Interviewer: How does a binder grip a mostly helical surface rich in alanine, glycine and proline, with few large side chains to hold? That is the problem at this site on a restriction endonuclease type IV Mrr domain-containing protein.

The target sequence is MADREKIKAFVQDVLGCGCAEEVFKVIELRHKRKGDVKYDRINIGNRLLVYVLRADDPAFIGEELPGMLSEGLKERDSGGFNRFRLVLATGVPSAGVAATNAYKATGLADDRLFLHVVHPAQIKF

The starting nanobody is QVQLQESGGGLVQAGGSLRLSCAGSGRTFSLMPMAWFRQAPGKEREFVSSIVWRSGFTVYRDSVKGRFTIARDNAANAVYLQMNSLKPEDTAVYYCAAVDRRSYDLYWGQGTQVTVSS

Backbone model:
Amino acid sequence: MADREKIKAFVQDVLGCGCAEEVFKVIELRHKRKGDVKYDRINIGNRLLVYVLRADDPAFIGEELPGMLSEGLKERDSGGFNRFRLVLATGVPSAGVAATNAYKATGLADDRLFLHVVHPAQIKF
Amino acid sequence: QVQLQESGGGLVQAGGSLRLSCAGSGRTFSLMPMAWFRQAPGKEREFVSSIVWRSGFTVYRDSVKGRFTIARDNAANAVYLQMNSLKPEDTAVYYCAAVDRRSYDLYWGQGTQVTVSS
């Protein structure tokens, strides 16, 4: 089982969520797949949806990230979540650049959708 | 280096159709998202539609869903935007954009004017 304290710390300290303590009474982690993309799906209090994608290849990211953003946005809206955060964990700077520009090219941005590029060492779970 | 050239713009009456084309040159074009943006006078450039090469995944701005269709032609190394049921508010300069494979920067074409008269 995933460490609930480590997930909470990540969401608070790395993603900067100011969520109330009662929201953290629900922390669910599931390992998911969409096609060739493996990701962690995290539900915080039925209010915050987080996908964590671990990938280093900029070409793979440019191809697959738009679909993952769309998937998460659809789940956020149909599932009644307040926020969706897509996290790309990579130690490769060009992967981060690819993600940022693929995100811009999708036009999916709104005030309830966030892209985070983080180093894998910042994820303890 | 990616070079992008738009074509197909023009003047059309409301309710009409236009098909925009974007042709790229350079060897890295095929693996990166391509998009259409537009800019009306005095307004910020706004997203219209995008397509991802390998998956064919498409995204549309809400105001154009059901009216505009983005497509790739692998043989022509080109992206098209079919615009149907055009409205005066669609009037803008339309820009093609692509992510450069080497730098992953977003590159823009020079734009093509679309004018929809009432």
């Amino acid at each position: 089982m995933a460490d609930r304290e480590k997930i909470k710390a990540f969401v608070q300290d790395v993603l900067g969520c100011g969520c109330a303590e009662e929201v953290f009474k629900v922390i669910e982690l599931r390992h998911k797949r969409k096609g060739d993309v493996k990701y962690d799906r995290i539900n915080i209090g039925n209010r915050l949806l987080v996908y964590v994608l671990r990938a280093d290849d900029p070409a793979f990211i440019g191809e697959e990230l738009p679909g993952m953003l769309s998937e998460g946005l659809k789940e956020r809206d149909s599932g009644g979540f307040n926020r969706f955060r897509l996290v790309l964990a990579t130690g490769v700077p060009s992967a981060g650049v690819a993600a940022t520009n693929a995100y811009k090219a999708t036009g999916l941005a709104d005030d309830r959708l966030f892209l985070h590029v983080v180093h894998p060492a910042q994820i303890k779970f | 280096q990616v070079q992008l050239q738009e074509s197909g713009g023009g003047l059309v009456q409301a309710g009409g159709s236009l098909r925009l084309s974007c042709a790229g040159s350079g060897r890295t074009f095929s693996l990166m998202p391509m998009a259409w943006f537009r800019q009306a006078p005095g307004k910020e450039r706004e997203f219209v539609s995008s397509i991802v090469w390998r998956s064919g995944f498409t995204v549309y701005r809400d105001s154009v869903k059901g009216r505009f269709t983005i497509a790739r032609d692998n043989a022509a190394n080109a992206v098209y935007l079919q615009m149907n049921s055009l409205k005066p508010e669609d009037t803008a300069v339309y820009y093609c954009a692509a992510v450069d494979r080497r730098s992953y920067d977003l590159y823009w074409g020079q734009g093509t004017q679309v004018t929809v008269s009432s």

Designer: Numbering runs sequentially along each chain, without an antibody scheme. Every structure and every shift in binding here is a computed prediction, unconfirmed by measurement.

Interviewer: The first step pairs L31K and M32N in the binder's CDR1. What happens?

Designer: L31 only grazes target E63, and M32 grazes target A59 and G62. The pair is disfavored by the calculation. No reliable binding pose emerges, so new contacts are unknown, though this loop may need some nonpolar character.

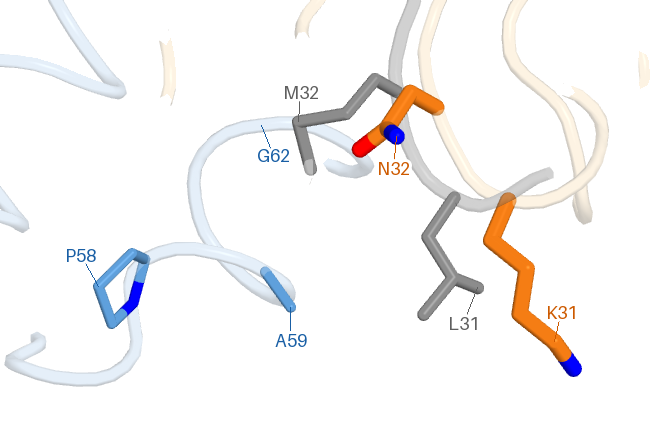
L31K and M32N near target P58, A59 and G62, with old side chains gray, new ones orange and target residues blue. Dashes in these pictures mark polar contacts in a single prediction; only those that persist from model to model count as bonds in the text.

Interviewer: What about A35D with V52I?

Designer: A35 in CDR1 brushes target A105, while V52 in CDR2 rests against target E63 and P66. The modelled interface deteriorates, leaving the pose uncertain. Burying an aspartate could be costly, but neither mutation is tested alone.

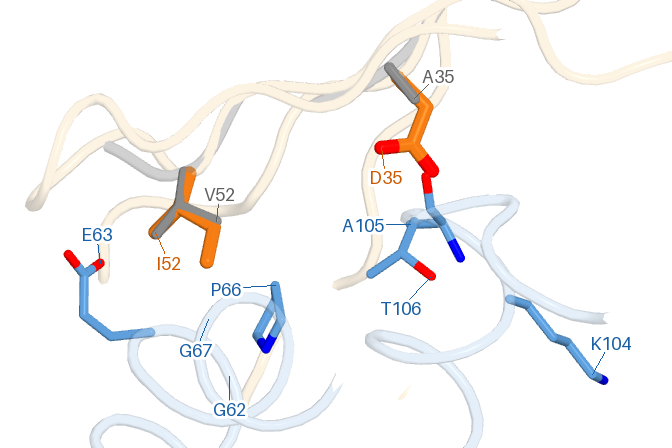
A35D and V52I, overlaid on the earlier pose, near target E63, P66 and A105.

Interviewer: And S50W with F57Q, both in CDR2?

Designer: S50 lightly touches target A105 and T106, and F57 covers target P66, G67 and S70. This step is predicted to be damaging. The complex is poorly defined; crowding at 50 or losing the ring at 57 could be responsible.

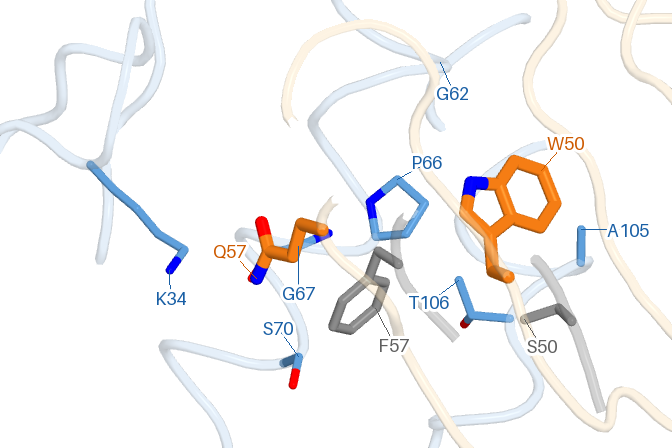
S50W and F57Q beside target P66, G67, S70, A105 and T106.

Interviewer: What does Y104E do in CDR3?

Designer: The tyrosine lies against target P58, S94 and A98, with a backbone hydrogen bond to target N101. Glutamate is expected to reduce affinity. It yields no dependable pose, and its charge probably suits this largely nonpolar patch poorly.

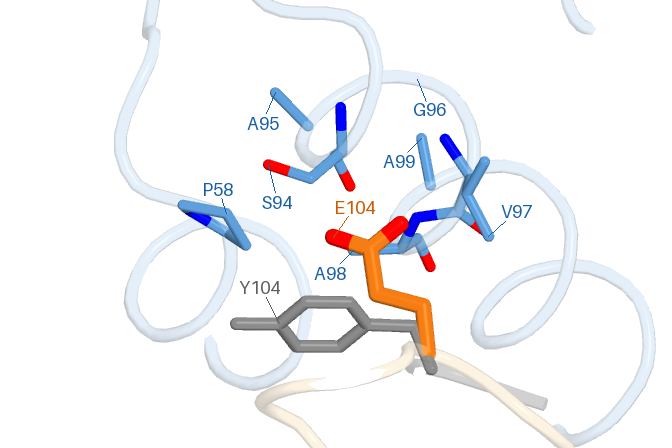
Y104E, overlaid on the earlier pose, near target P58, S94 and A98.

Interviewer: How about Y104I?

Designer: This replaces the same ring over target P58 and A98 with a branched hydrocarbon. The modelled interaction gets weaker, and the binder's placement is unclear. Hydrophobicity alone seems insufficient.

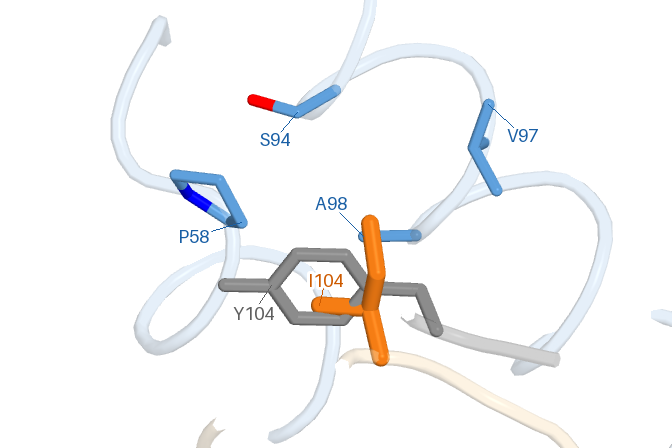
Y104I with target P58, S94, V97 and A98.

Interviewer: And Y104R?

Designer: A long, positive side chain replaces the tyrosine on that patch. The calculation disfavors it, again without a trustworthy pose. Together, these substitutions suggest that the ring's broad, flat shape matters.

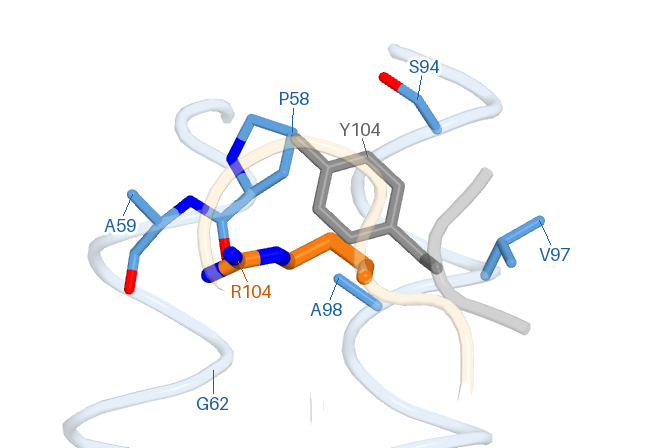
Y104R near target P58, A59, S94 and A98.

Interviewer: What comes of S50Q alone?

Designer: Serine makes only marginal contact with target A105 and T106. With glutamine, the modelled interface deteriorates. Its contacts cannot be assigned, but it may be too long for the space.

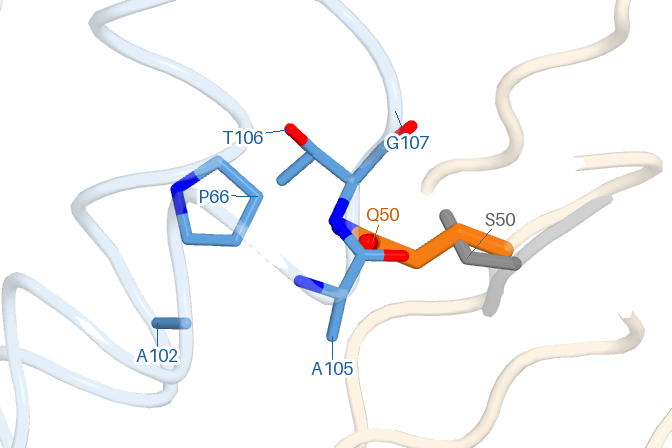
S50Q, overlaid on the earlier pose, near target A105 and T106.

Interviewer: Next come two tryptophans, L31W and F57W.

Designer: L31 skims target E63, while F57 lies across target P66, G67 and S70. The combination is expected to reduce affinity and gives no clear pose. Either larger side chain might fit badly.

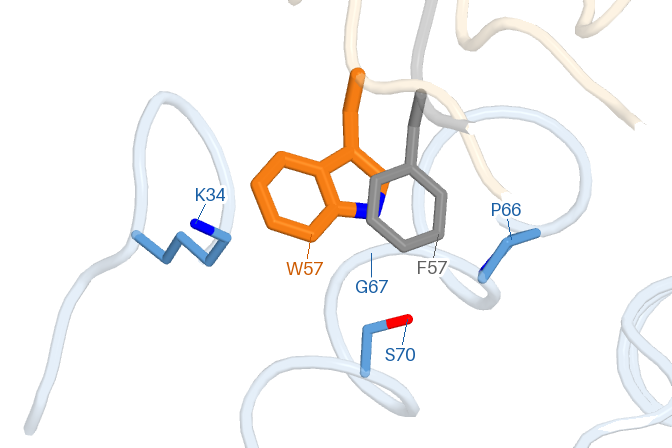
F57W beside target K34, P66, G67 and S70.

Interviewer: How does R54Y fare in CDR2?

Designer: R54 leans on target E63. Tyrosine is predicted to be damaging. The resulting geometry is uncertain, but removing a positive charge beside a glutamate is a plausible cost.

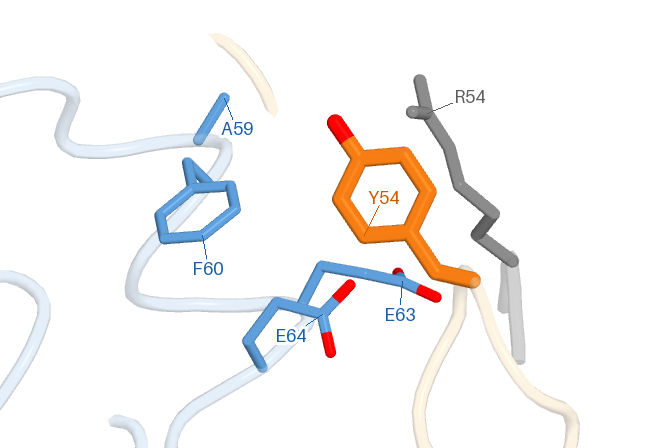
R54Y, overlaid on the earlier pose, near target E63 and E64.

Interviewer: What about V99Y with Y104T in CDR3?

Designer: V99 sits against target N101, and Y104 spans target P58, S94 and A98. The modelled interaction gets weaker, with no settled pose. A tyrosine at 99 apparently cannot make up for the one removed, and may carry its own cost.

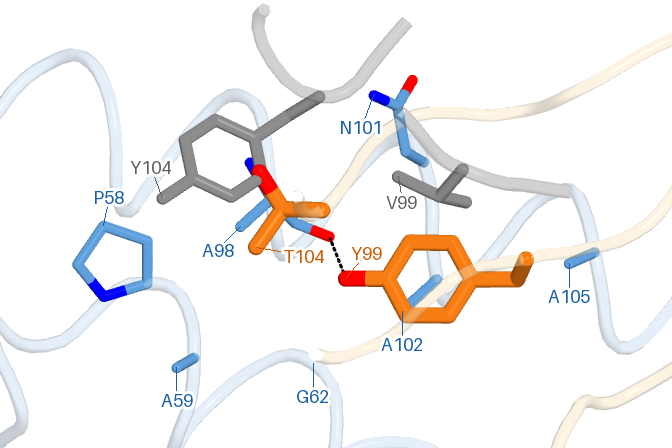
V99Y and Y104T near target P58, A98 and N101.

Interviewer: And V99P with Y104L?

Designer: The same two residues change, both originally contacting target N101. This pair is also disfavored by the calculation, and its contacts are unresolved. Proline might distort the loop, and leucine lacks the flat ring.

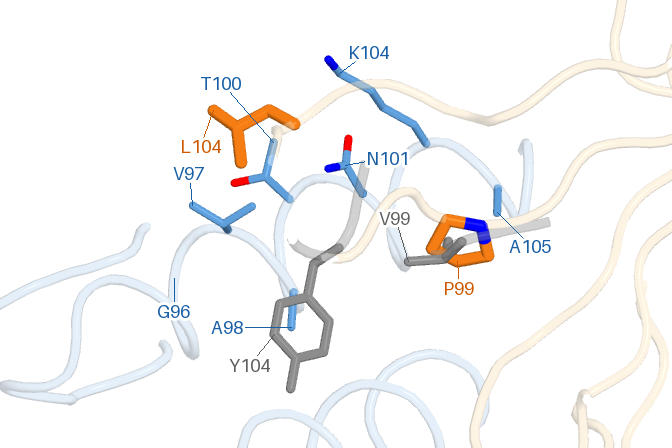
V99P and Y104L, overlaid on the earlier pose, near target A98 and N101.

Interviewer: The starting design is still the running best. What do M32L and W53I do to it?

Designer: M32 scarcely reaches target A59 and G62, and W53 in CDR2 just brushes target E63. The modelled interface improves, making this the running best. L32 settles against target A59, G62 and E63, while I53 makes no lasting contact. Closer packing by leucine is a likely reason, though the two contributions cannot be separated.

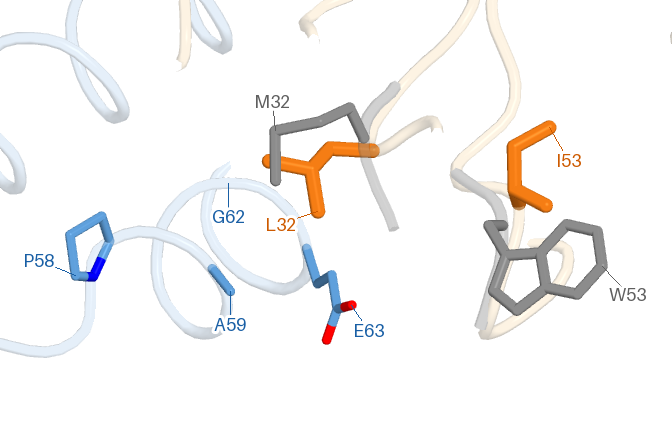
M32L and W53I with target P58, A59, G62 and E63.

Interviewer: On that background, what about S103D?

Designer: S103 in CDR3 grazes target V97. Aspartate is predicted to be advantageous and is carried forward. It touches V97 just as faintly, so the contacts do not explain the gain.

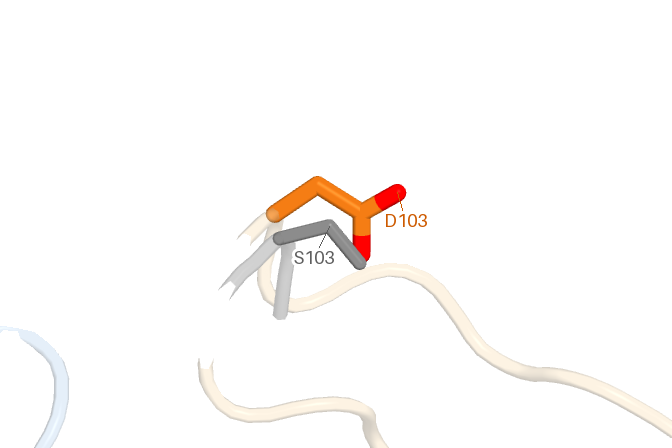
S103D, with no target residue close enough to be drawn.

Interviewer: R54Y now comes up on this running best. What happens?

Designer: Here R54 both rests against target E63 and forms a salt bridge with it. The modelled interface deteriorates sharply, so arginine stays. Tyrosine still contacts E63, but the bridge disappears, as does another from binder R101 to the same glutamate. Losing that charge pairing probably explains the large drop.

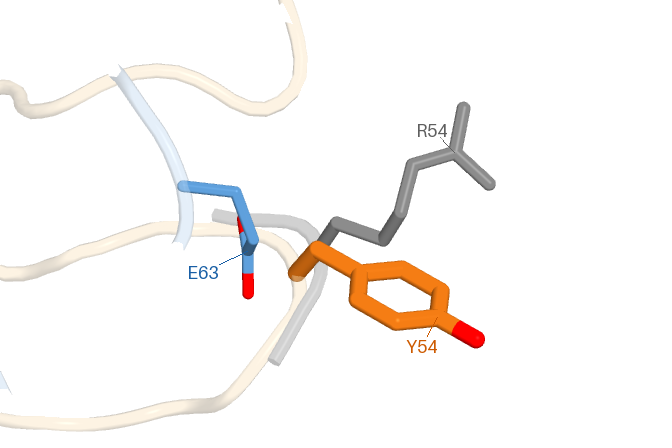
R54Y beside target E63.

Interviewer: What does P33I do in CDR1?

Designer: P33 nestles against target A102 and A105. The modelled interaction gets much stronger, and the mutation joins the running best. I33 keeps the packing against A102 but not A105, and binder L32 loses its packing against target G62. The contacts therefore do not account for the gain. Replacing proline might let the backbone adopt a better shape.

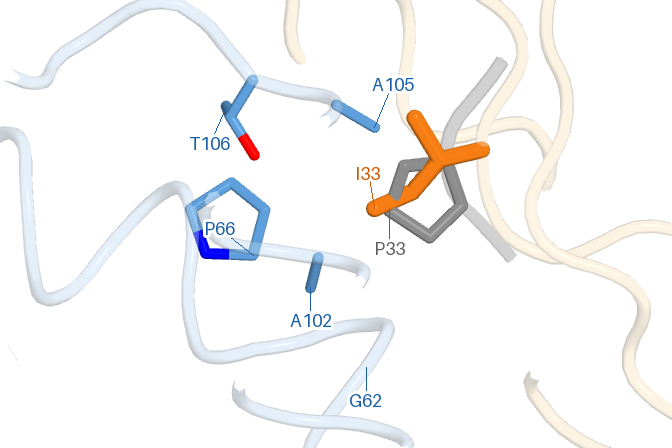
P33I among target G62, P66, A102, A105 and T106.

Interviewer: And S50N?

Designer: S50 still hardly touches target A105 and T106. Asparagine is predicted to be tolerated, with no clear gain, so serine stays. N50 hydrogen-bonds to target T106 and the backbone of target A105. Binder I33 and V59 gain packing against target P66 and T106 respectively, while binder F57 loses it against target S70. That loss, and the cost of stripping water from an amide, may offset the new bonds.

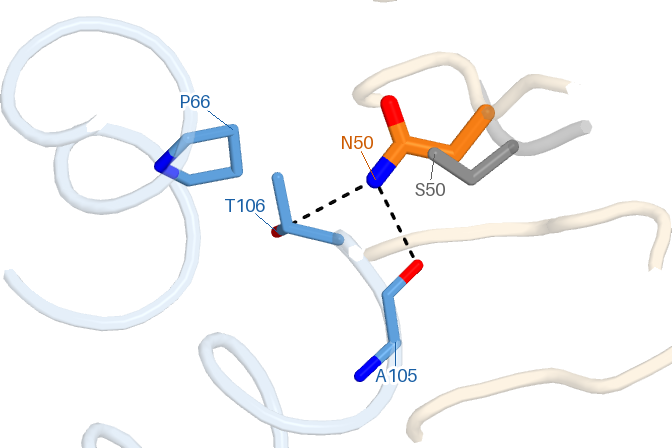
S50N with target P66, A105 and T106.

Interviewer: What about D103L with D105Q in CDR3?

Designer: Both aspartates skim target V97, and D105 also brushes target N101. The modelled interaction is essentially unchanged, and the pair is not kept. The new side chains make the same faint contacts, suggesting that both positions are peripheral.

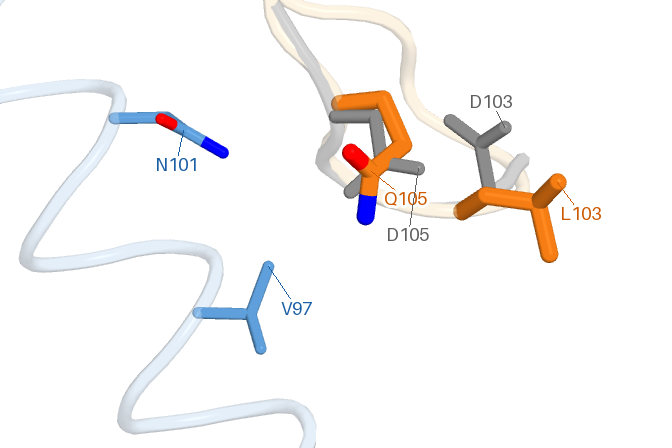
D103L and D105Q near target V97 and N101.

Interviewer: Which design is best overall?

Designer: The one carrying M32L, P33I, W53I and S103D, which together are expected to enhance affinity greatly over the start. Its interface is modelled with confidence.

Its sequence is QVQLQESGGGLVQAGGSLRLSCAGSGRTFSLLIMAWFRQAPGKEREFVSSIVIRSGFTVYRDSVKGRFTIARDNAANAVYLQMNSLKPEDTAVYYCAAVDRRDYDLYWGQGTQVTVSS

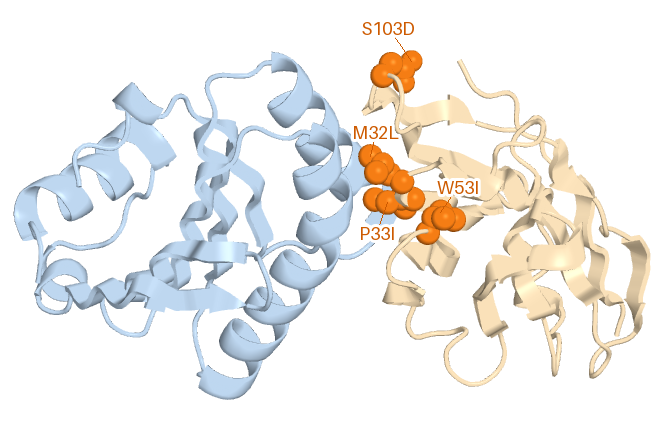
The whole final complex, with the target pale blue, the binder pale orange and side chains that differ from the start as orange spheres.

Interviewer: So what does this target want from a binder?

Designer: The predictions favor nonpolar packing over its small residues, with positive charge at target E63, supplied by binder R54 and R101. In CDR1 they favor aliphatic side chains: L32 against target A59 and E63, and I33 against target A102. They also favor keeping two binder rings, F57 over target P66, G67 and S70, and Y104 over target P58, A59, S94 and A98.

Around these, binder V52 meets target E63 and P66, binder V99 and L106 meet target N101, and binder F37, F47 and V59 cover the target from A105 to L108.

The calculation argues against trading binder R54 for tyrosine, replacing binder Y104 with charged or aliphatic residues, or putting glutamine at binder position 50. Evidence against changing F57 is less direct, because it comes only from paired mutations. Extra hydrogen bonds need not help either, as S50N adds them with no predicted benefit.